# Reading an interface: a nanobody against a DUF2188 domain-containing protein

Target, the DUF2188 domain-containing protein (possibly one domain of it): MTEIHYGVVRVAGRWRLIGQGLNLDSYDSRKAATRAALRLTSFASGLGVPVDLHVQDENGGLRRKRISLGGRA

Binder, a nanobody, as the first parent: QVQLQESGGGLVAAGGSLRLSCAASGNISRIAAMGWYRQAPGKERELVASILVFGYTHYADSVKGRFTISRDNAKNTVYLAMASLKPEDTAVYYCAASPDYSYNYFLENAGEVDYWGQGTQVTVSS

Structure prediction before any mutation:
């Protein structure tokens, strides 16, 4: 298993972007955190590294998405 | 099916350290949360620490600053480094895991944990 994992989770009223165990930044909304995560994961995916993005939904569960190199066509 | 195998338990003097390991095997592609519960004699299981596949962690208040959870995704293994151990840390420690479609975020609800290990005894002597 060689993929990288990033997460967008709600903590203390803010949305955190987390990767490789490090807090990367915090945002006022899930949308803003998700947009930032997509920039980071698209960059890594463009280098050929498989990336999974996990986003916390309204019920607190995690939704996992594989970020594709071909998604920009 | 997911199998969880704990190791690293034992007898240690108060103030000492131990490191627990839990290796996951089987159908593990969807496992997102892993962590540790413990159960002392006469008590209910309680969450000690959990870690998500992207490295976000949660700790029980009683162990913050003394215990560190970490995860090696390549080995599908989670570790619990325990320092400054106290007699009240004496318990059977259970590895726990849940998949990404579980709403048991951070393994907070023992009754909704999807997979359990067999347990490893930690005994802290005064």
């Amino acid at each position: 298993m060689t993929e990288i994992h990033y997460g967008v989770v709600r903590v203390a009223g803010r949305w955190r972007l987390i990767g490789q165990g490090l807090n990367l930044d915090s945002y006022d909304s899930r949308k803003a955190a998700t947009r930032a995560a997509l920039r980071l994961t698209s960059f890594a995916s463009g280098l050929g590294v498989p990336v999974d993005l996990h986003v916390q939904d309204e019920n607190g569960g995690l939704r996992r998405k594989r970020i594709s190199l071909g998604g920009r066509a | 099916q997911v199998q969880l195998q704990e190791s690293g338990g034992g007898l240690v003097a108060a103030g000492g350290s131990l490191r627990l390991s839990c290796a996951a095997s089987g159908n593990i592609s969807r496992i997102a949360a892993m962590g540790w519960y413990r159960q002392a004699p006469g008590k209910e299981r309680e969450l000690v620490a959990s870690i998500l596949v992207f490295g976000y962690t949660h700790y029980a208040d009683s162990v913050k600053g003394r215990f560190t959870i970490s995860r090696d995704n390549a080995k599908n293994t989670v570790y619990l480094a325990m320092a400054s151990l106290k007699p009240e840390d004496t318990a059977v420690y259970y590895c726990a895991a849940s998949p990404d479609y579980s709403y048991n975020y951070f393994l907070e609800n023992a009754g909704e944990v999807d997979y359990w290990g067999q347990g490893t005894q930690v005994t802290v002597s005064s």

Residues are numbered sequentially along each chain, so the nanobody numbers don't follow an antibody scheme. Structures and outcomes alike are computed, not measured: a model predicts each interface and scores it, and whether any of these designs really binds is unknown.

The site is mostly a face of strands on the target. Target residues V9, V11, I18 and L62 give it a greasy character, H5 and H54 add aromatic rings, and R64 brings positive charge. In the modelled parent, CDR2 supplies much of the contact. Binder F54 reaches H5, Y6, G7, V9, I18, H54 and L62, and its backbone hydrogen-bonds to that of G21. Beside it, L52 lies against L62, V53 against H5 and H54, and Y56 against V9, V11 and I18. From CDR3, Y103 and Y105 cover the edge near N59 to L62, and D100 meets R64. In CDR1, the backbone of S29 also hydrogen-bonds to R64.

## 1. V53Y with Y105Q

Q: Two edits arrive together. In the parent, V53 in CDR2 rests on target H5 and H54, while Y105 in CDR3 covers V9, Q56 and L62. What happens when V53 becomes a large aromatic and Y105 a polar glutamine?

A: The mutant scores far below the parent, which stays. The model finds no dependable placement for it, so neither new residue has contacts to read. Glutamine is perhaps too polar for the V9 and L62 surface, but the pair can't be separated.

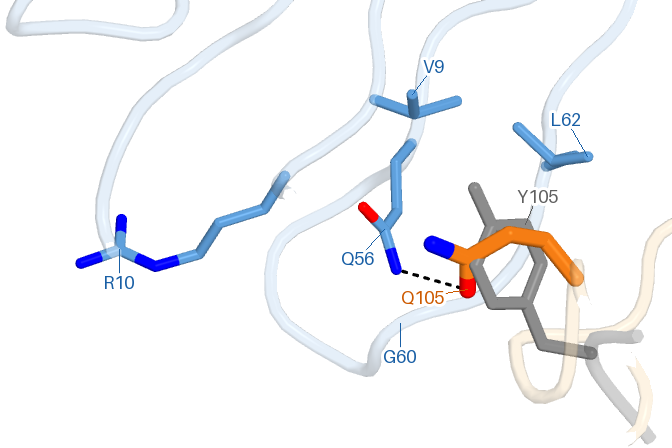
Close-up of Y105Q, with the old side chain in gray, the new one in orange and target residues V9, R10, Q56, G60 and L62 in blue. Only one of the repeated predictions is pictured each time, with dashes for its possible hydrogen bonds; the text goes by what most predictions agree on, which may be fewer bonds.

## 2. V53Q with Y105S

Q: The same two positions change again, from the same parent. Valine at 53 gives way to glutamine, and tyrosine at 105 to small, polar serine. Can the CDR2 and CDR3 contacts survive?

A: In silico, this mutant underperforms the parent, which is kept. The predicted pose is different: Q53 now lies against L62, and S105 only grazes I18. Serine is probably too small to replace the tyrosine's surface, though the shared blame stays unresolved.

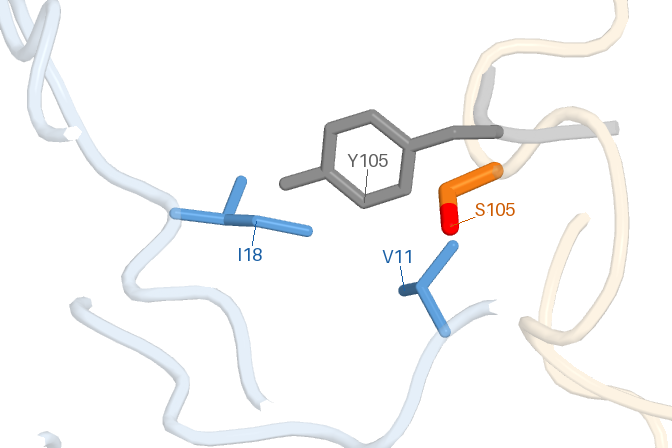
Close-up of Y105S, the old binder laid onto the new pose, with target residues V11 and I18.

## 3. Y56N

Q: Y56 sits in CDR2, its side chain against target V9, V11 and I18. Asparagine is smaller, polar and has no ring. Does it serve in the same place?

A: It ranks far worse than the parent, so tyrosine stays. The model can't settle on a trustworthy pose, which leaves no new contacts to compare. The likely cost is the aromatic surface that covers three greasy target residues.

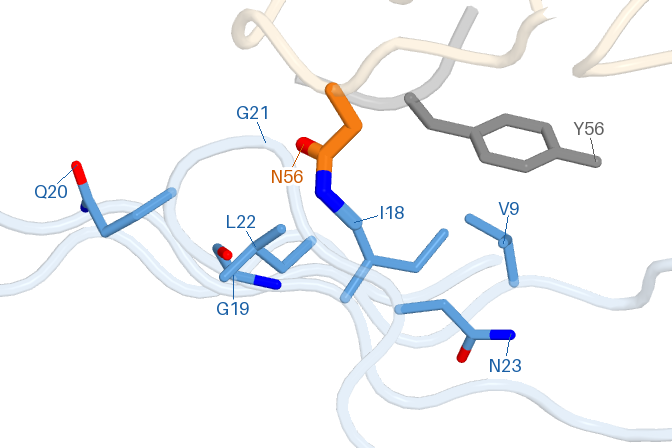
Close-up of Y56N, with target residues V9, I18, G19, Q20, G21, L22 and N23.

## 4. Y103S

Q: In CDR3, Y103 lies against target N59 and G61. What does the interface do when serine takes its place?

A: The mutant ranks worse than the parent and is dropped. S103 makes only slight contact with N59 and G60. D100 gains a backbone-to-backbone hydrogen bond with L62, but Y56 loses V9 and Y105 loses L62. Serine's small size plausibly explains the thinner local contact.

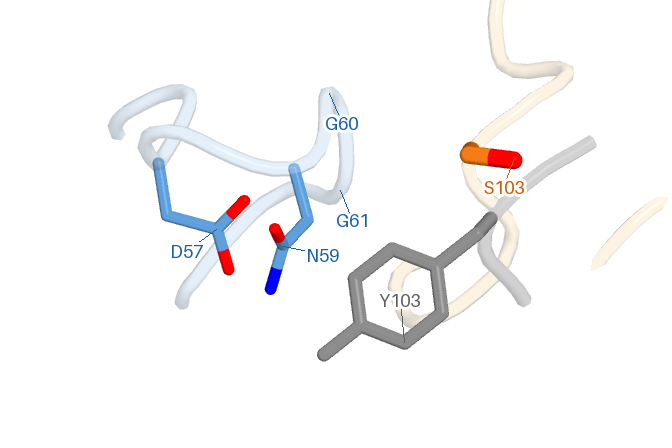
Close-up of Y103S, with target residues D57, N59, G60 and G61.

## 5. S102E

Q: S102, next door in CDR3, merely brushes target G61. Glutamate is longer and negatively charged. Does the interface notice?

A: Hardly: the mutant scores level with the parent, which is retained. The backbone of E102 forms a hydrogen bond with the backbone of L62, while V53 loses its contact with H54. None of the predicted contacts uses the new charge, so a small gain and a small loss may simply offset each other.

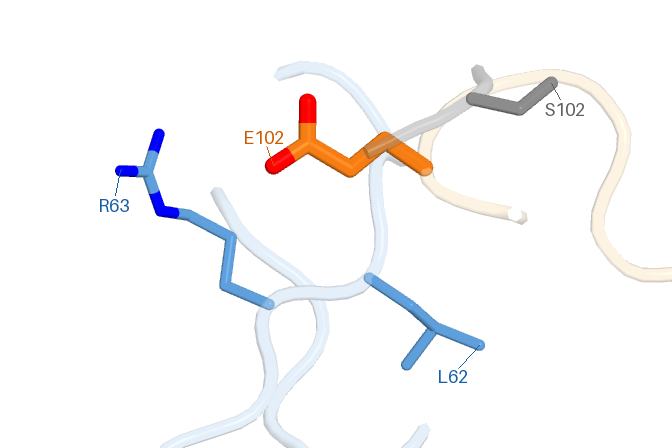
Close-up of S102E, with target residues L62 and R63.

## 6. Y103R

Q: Back to Y103, which in the parent rests on target N59 and G61. Serine has been tried here; now the edit is arginine, long and positively charged. Does size without a ring suffice?

A: The two designs score about the same, and the parent stays. The side chain of R103 hydrogen-bonds to the backbone of N59. D100 gains contact with L62, including a backbone-to-backbone hydrogen bond, and Y105 gains G60, while Y56 loses V9. Arginine's reach probably makes up for the missing ring, as serine's could not.

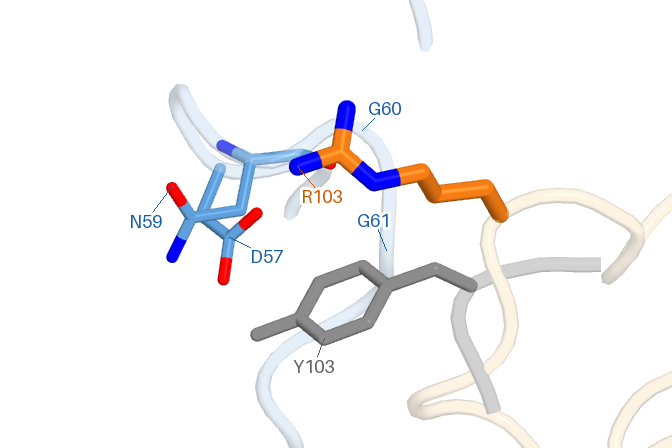
Close-up of Y103R, with target residues D57, N59, G60 and G61.

## 7. S102K with Y105I

Q: Two CDR3 edits come together. S102, which only brushes target G61, becomes lysine. Y105, set against V9, Q56 and L62, becomes isoleucine, which is greasy but not aromatic. What does the pair do?

A: It outperforms the parent in silico, so S102K and Y105I are both carried forward. K102 stays lightly placed near G60 and G61, and I105 keeps Q56 and L62 but gives up V9. D100 gains a backbone-to-backbone hydrogen bond with L62, while Y56 loses V9. A greasy side chain plausibly suits L62, but no mutant isolates either edit.

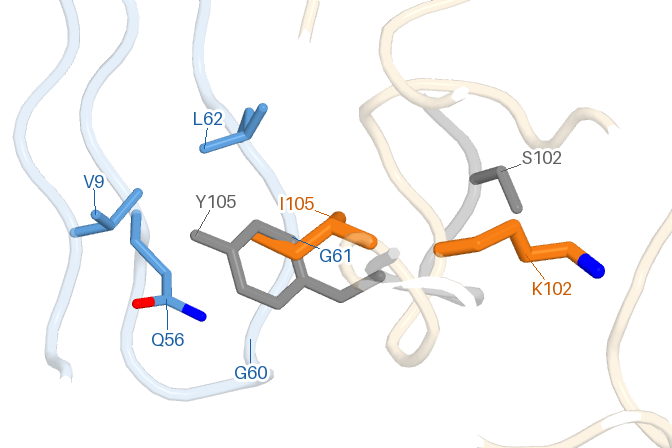
Close-up of Y105I and S102K, with target residues V9, Q56, G60, G61 and L62.

## 8. Y56F

Q: In the new parent, Y56 in CDR2 touches target V11 and I18. Phenylalanine keeps the ring and removes only the hydroxyl. Is the ring enough?

A: The mutant ranks far worse than the parent, and Y56 is kept. No reliable pose emerges. Losing the polar hydroxyl is the only chemical change, so it presumably matters, yet the parent's listed contacts show no hydrogen bond that would explain why.

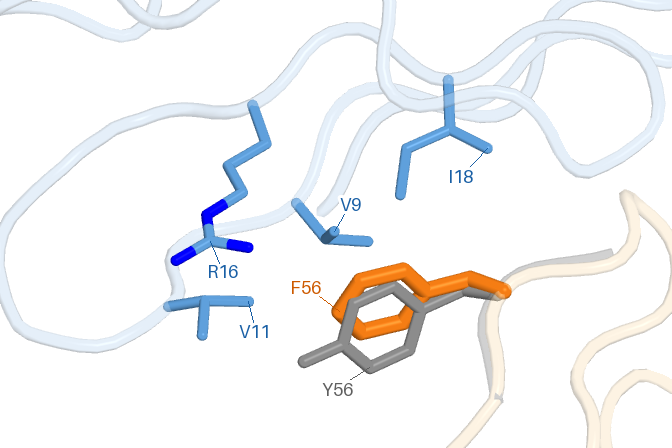
Close-up of Y56F, laid onto the earlier design's pose, with target residues V9, V11, R16 and I18.

## 9. I31V

Q: I31 lies in CDR1 and has no steady contact with the target. Valine is also greasy, only slightly smaller. Can such an edit register at all?

A: This mutant scores far above the parent and replaces it, so I31V joins S102K and Y105I. V31 still has no steady target contact, but the pose shifts around it. S29 now hydrogen-bonds to E3 through its side chain and to H5 through its backbone, and R30 comes to lie on E3. In exchange, S29 lets go of R64, D100 loses its hydrogen bond with L62, and I105 loses Q56. The smaller side chain may let CDR1 settle differently; the contacts alone don't prove it.

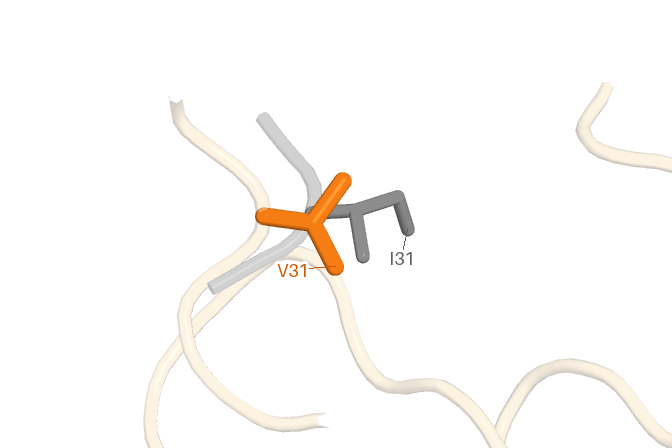
Close-up of I31V, the old binder laid onto the new pose, with no target residue close enough to be drawn.

## 10. F54L with Y101L

Q: F54 is the broadest contact in CDR2, touching target H5, Y6, G7, V9, I18, H54 and L62, with a backbone-to-backbone hydrogen bond to G21. Y101 in CDR3 lies on H54 and L62 and hydrogen-bonds to H54. What if both become leucine?

A: The double mutant scores far below the parent, which remains. The model offers no pose to rely on. Leucine is greasy but has neither ring nor hydroxyl, so lost aromatic surface and polarity are likely reasons. How much each edit costs is unknown.

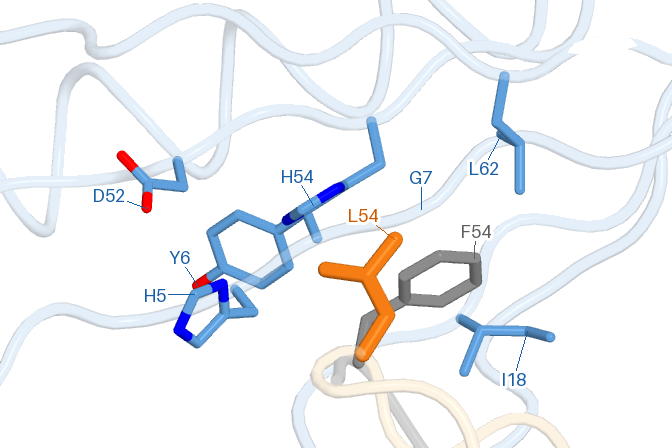
Close-up of F54L, laid onto the earlier design's pose, with target residues H5, Y6, G7, I18, D52, H54 and L62.

## 11. S29R with Y56L

Q: S29 in CDR1 now holds target E3 with its side chain and H5 with its backbone. Y56 in CDR2 lies on V9 and I18. One edit puts arginine at 29, the other leucine at 56. How does the parent's network respond?

A: The mutant underperforms in silico, and neither edit is kept. The backbone of R29 bonds to R64 instead, and its positive charge sits near R64 and R66. L56 keeps only I18. R30 loses its contact with E3, its salt bridge with D52 and its backbone hydrogen bond to R64. Like charges probably disfavor R29, but the edits can't be judged apart.

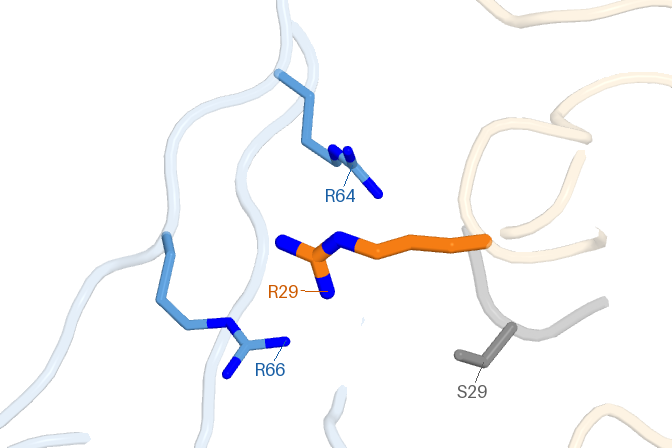
Close-up of S29R, the old binder laid onto the new pose, with target residues R64 and R66.

## 12. Y56N, in the current parent

Q: Asparagine returns to position 56, where tyrosine lies against target V9 and I18. The parent now carries I31V, S102K and Y105I. Does the changed background make room for it?

A: No. The mutant again ranks far worse, and the parent is unchanged. The prediction gives no firm pose. As before, a small polar side chain without a ring seems a poor stand-in on this greasy patch.

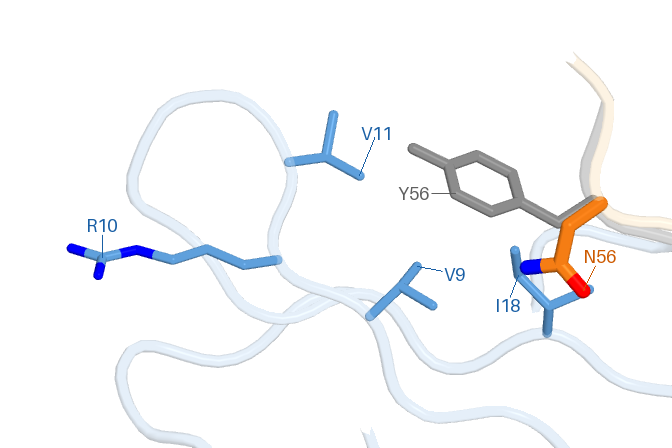
Close-up of Y56N, laid onto the earlier design's pose, with target residues V9, R10, V11 and I18.

## 13. S29A

Q: Here S29 changes alone. In the parent its side chain hydrogen-bonds to target E3 and its backbone to H5. Alanine is about as small but lacks the hydroxyl. What does that one group carry?

A: The mutant scores far below the parent, so serine stays. A29 has no steady contact with the target, and nearby R30 loses its salt bridge with D52. Alanine's side chain can't hydrogen-bond to E3, which likely accounts for part of the drop.

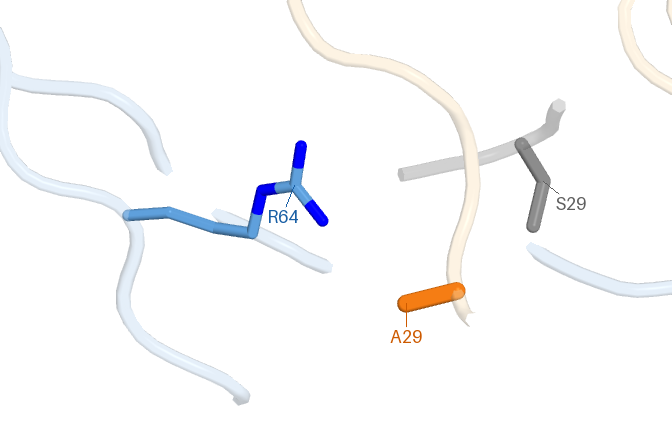
Close-up of S29A, the old binder laid onto the new pose, with target residue R64.

## 14. V53P

Q: V53 in CDR2 rests on target H5 and H54. Its earlier edits came with changes at 105; now proline is tried alone. Can another compact, greasy residue hold the spot?

A: It ranks far worse than the parent, and valine is kept. The pose shifts and P53 has no steady target contact. In CDR1, S29 loses both E3 and H5, and R30 loses E3. Proline is more rigid than valine, which may upset the loop, so greasiness alone doesn't seem to be enough.

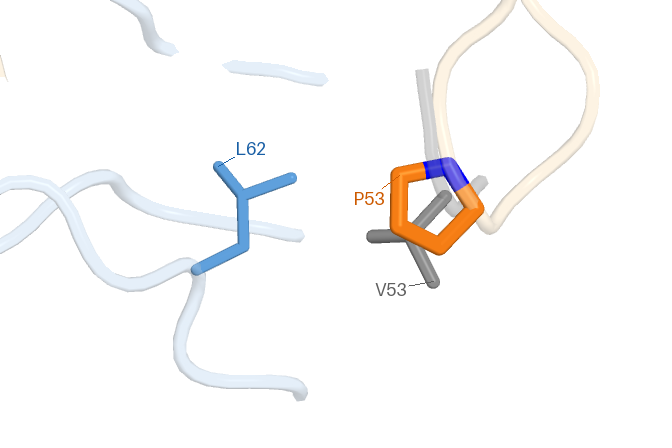
Close-up of V53P, the old binder laid onto the new pose, with target residue L62.

## 15. Y56F, in the current parent

Q: Phenylalanine is tried again at 56, where the parent's tyrosine covers target V9 and I18. Does removing the hydroxyl matter in this background too?

A: It does: the mutant scores far below the parent, which stands. Again there is no pose to trust. The hydroxyl appears to matter in both backgrounds, though the listed contacts still don't show what it does.

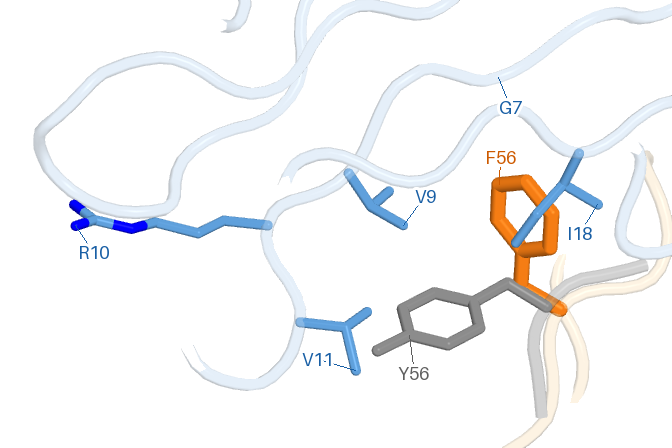
Close-up of Y56F, laid onto the earlier design's pose, with target residues G7, V9, R10, V11 and I18.

## 16. S29E with G55E

Q: Two glutamates enter. One replaces S29, which bonds to target E3 and H5; the other replaces G55 in CDR2, which has only slight contact with G21. Does negative charge help on a site with arginines?

A: The pair ranks far worse, and the parent keeps both original residues. The pose shifts: the backbone of E29 bonds to R64, and E55 lies against Q20. R30 loses E3, its salt bridge with D52 and its hydrogen bond to R64. Placing E29 near the like-charged E3 may be unfavorable, but the two edits remain entangled.

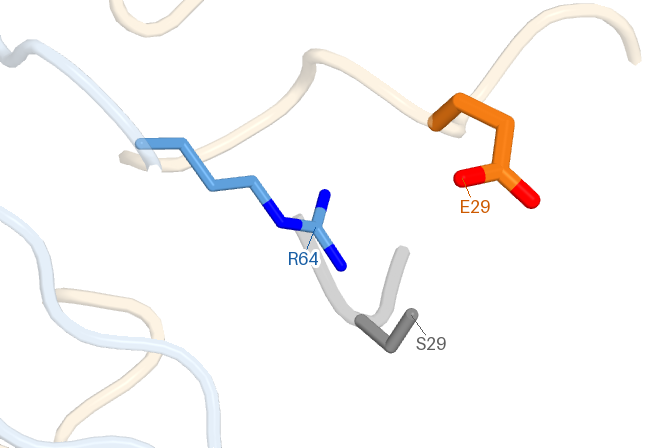
Close-up of S29E, the old binder laid onto the new pose, with target residue R64.

## 17. G55S

Q: G55 now changes alone, to serine, the smallest step that adds a polar side chain. The parent's glycine only skims target G21. Is there room?

A: The mutant underperforms by a wide margin in silico, so glycine remains. S55 makes faint contact with Q20 and G21, while S29 loses E3 and H5, and P99 loses its backbone hydrogen bond to R64. Even a small side chain may be unwelcome here, but the local contacts don't explain so large a drop.

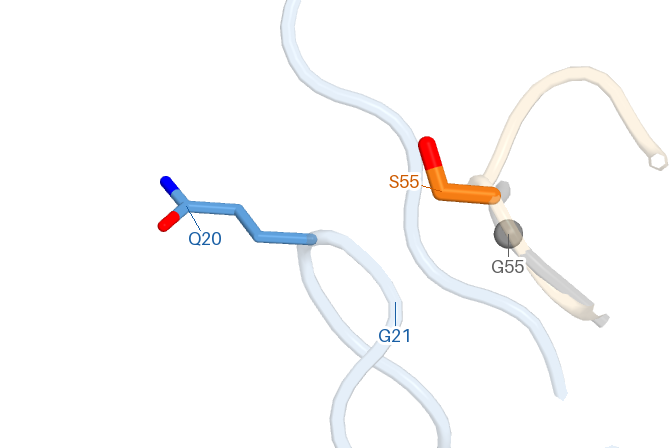
Close-up of G55S, with target residues Q20 and G21.

## 18. L52G

Q: L52 in CDR2 has only light contact with target L62 in the current parent. Glycine removes its side chain altogether. Is so light a contact dispensable?

A: Apparently not: the mutant scores far below the parent, and leucine stays. The model reaches no dependable pose. Losing a greasy side chain beside L62 fits the direction of the result, but so slight a contact doesn't explain its size.

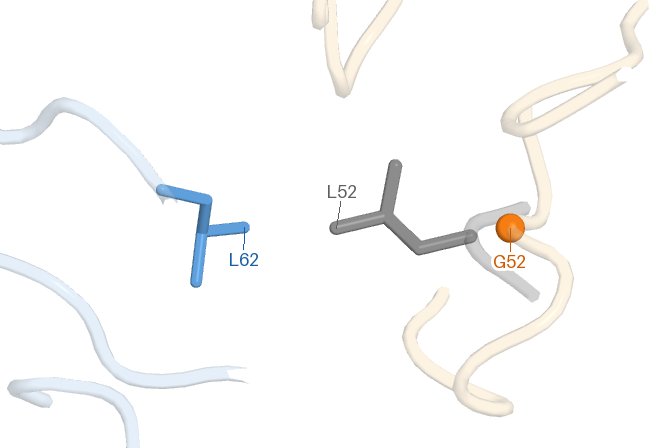
Close-up of L52G, laid onto the earlier design's pose, with target residue L62.

## 19. R30Y with P99S

Q: R30 in CDR1 lies on target E3, forms a salt bridge with D52 and hydrogen-bonds to R64 through its backbone, despite its like charge near R64 and R66. P99 in CDR3 also offers R64 a backbone hydrogen bond. What if they become tyrosine and serine?

A: The double mutant ranks far worse, and the parent stands. Y30 has only faint contact with R64, S99 has no steady contact, and S29 loses E3 and H5. Uncharged tyrosine can't replace the salt bridge with D52, a likely part of the loss, but P99S may contribute too.

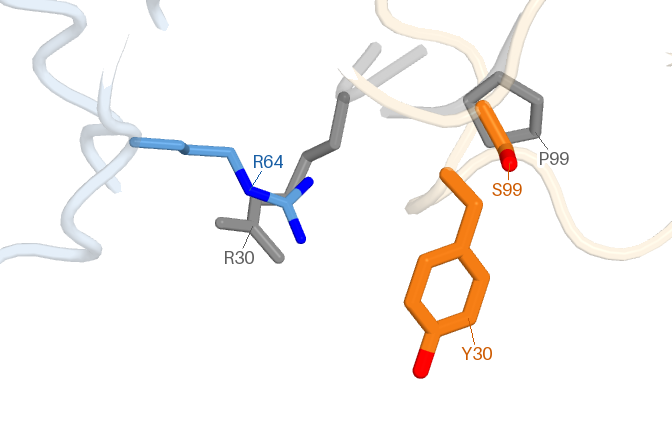
Close-up of R30Y and P99S, the old binder laid onto the new pose, with target residue R64.

## The best design

The overall best is the parent carrying I31V, S102K and Y105I. It scores far above the starting design, and its predicted interface is confident.

Final binder: QVQLQESGGGLVAAGGSLRLSCAASGNISRVAAMGWYRQAPGKERELVASILVFGYTHYADSVKGRFTISRDNAKNTVYLAMASLKPEDTAVYYCAASPDYKYNIFLENAGEVDYWGQGTQVTVSS

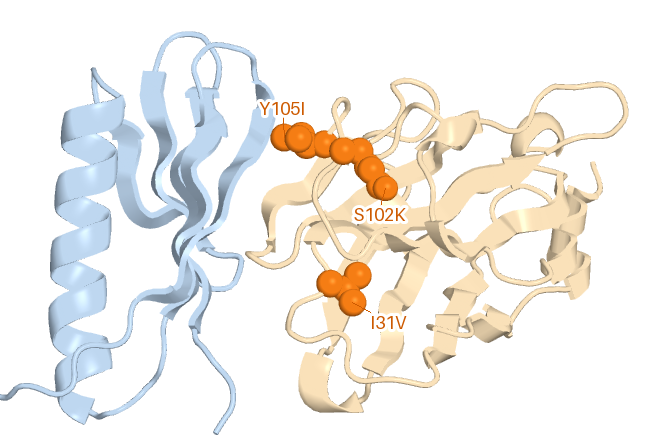
The whole final complex, with the target pale blue, the binder pale orange and the side chains that differ from the start as orange spheres.

## What this target wants from a binder

The predictions favor a greasy, aromatic CDR2 on the target's strand face. Y56 is the clearest case: asparagine and phenylalanine each fail alone in two parents, so both the ring and the hydroxyl seem worth keeping. V53 is best left as valine; proline fails alone, and the larger or polar replacements fail only in company. L52 should keep its side chain and G55 should stay without one. F54 has the widest contact, but its only test is tied to Y101, so the need for an aromatic there is likely, not isolated.

In CDR1, the predictions favor a small hydroxyl side chain at S29, facing E3, and a positive charge at R30, facing D52. Alanine tests S29 alone; R30 is tested only alongside P99. I31V shows that a residue without target contact can still matter greatly.

In CDR3, position 103 seems to want reach, since arginine holds level where serine falls behind. Position 102 tolerates charge, and isoleucine at 105 does well beside K102, though their shares are unknown. D100 and Y101 complete the modelled interface, facing R64 and H54.

What to avoid, as far as these predictions go, is small or polar side chains over the greasy patch, any side chain at G55, and changes at S29 that give up its bond to E3.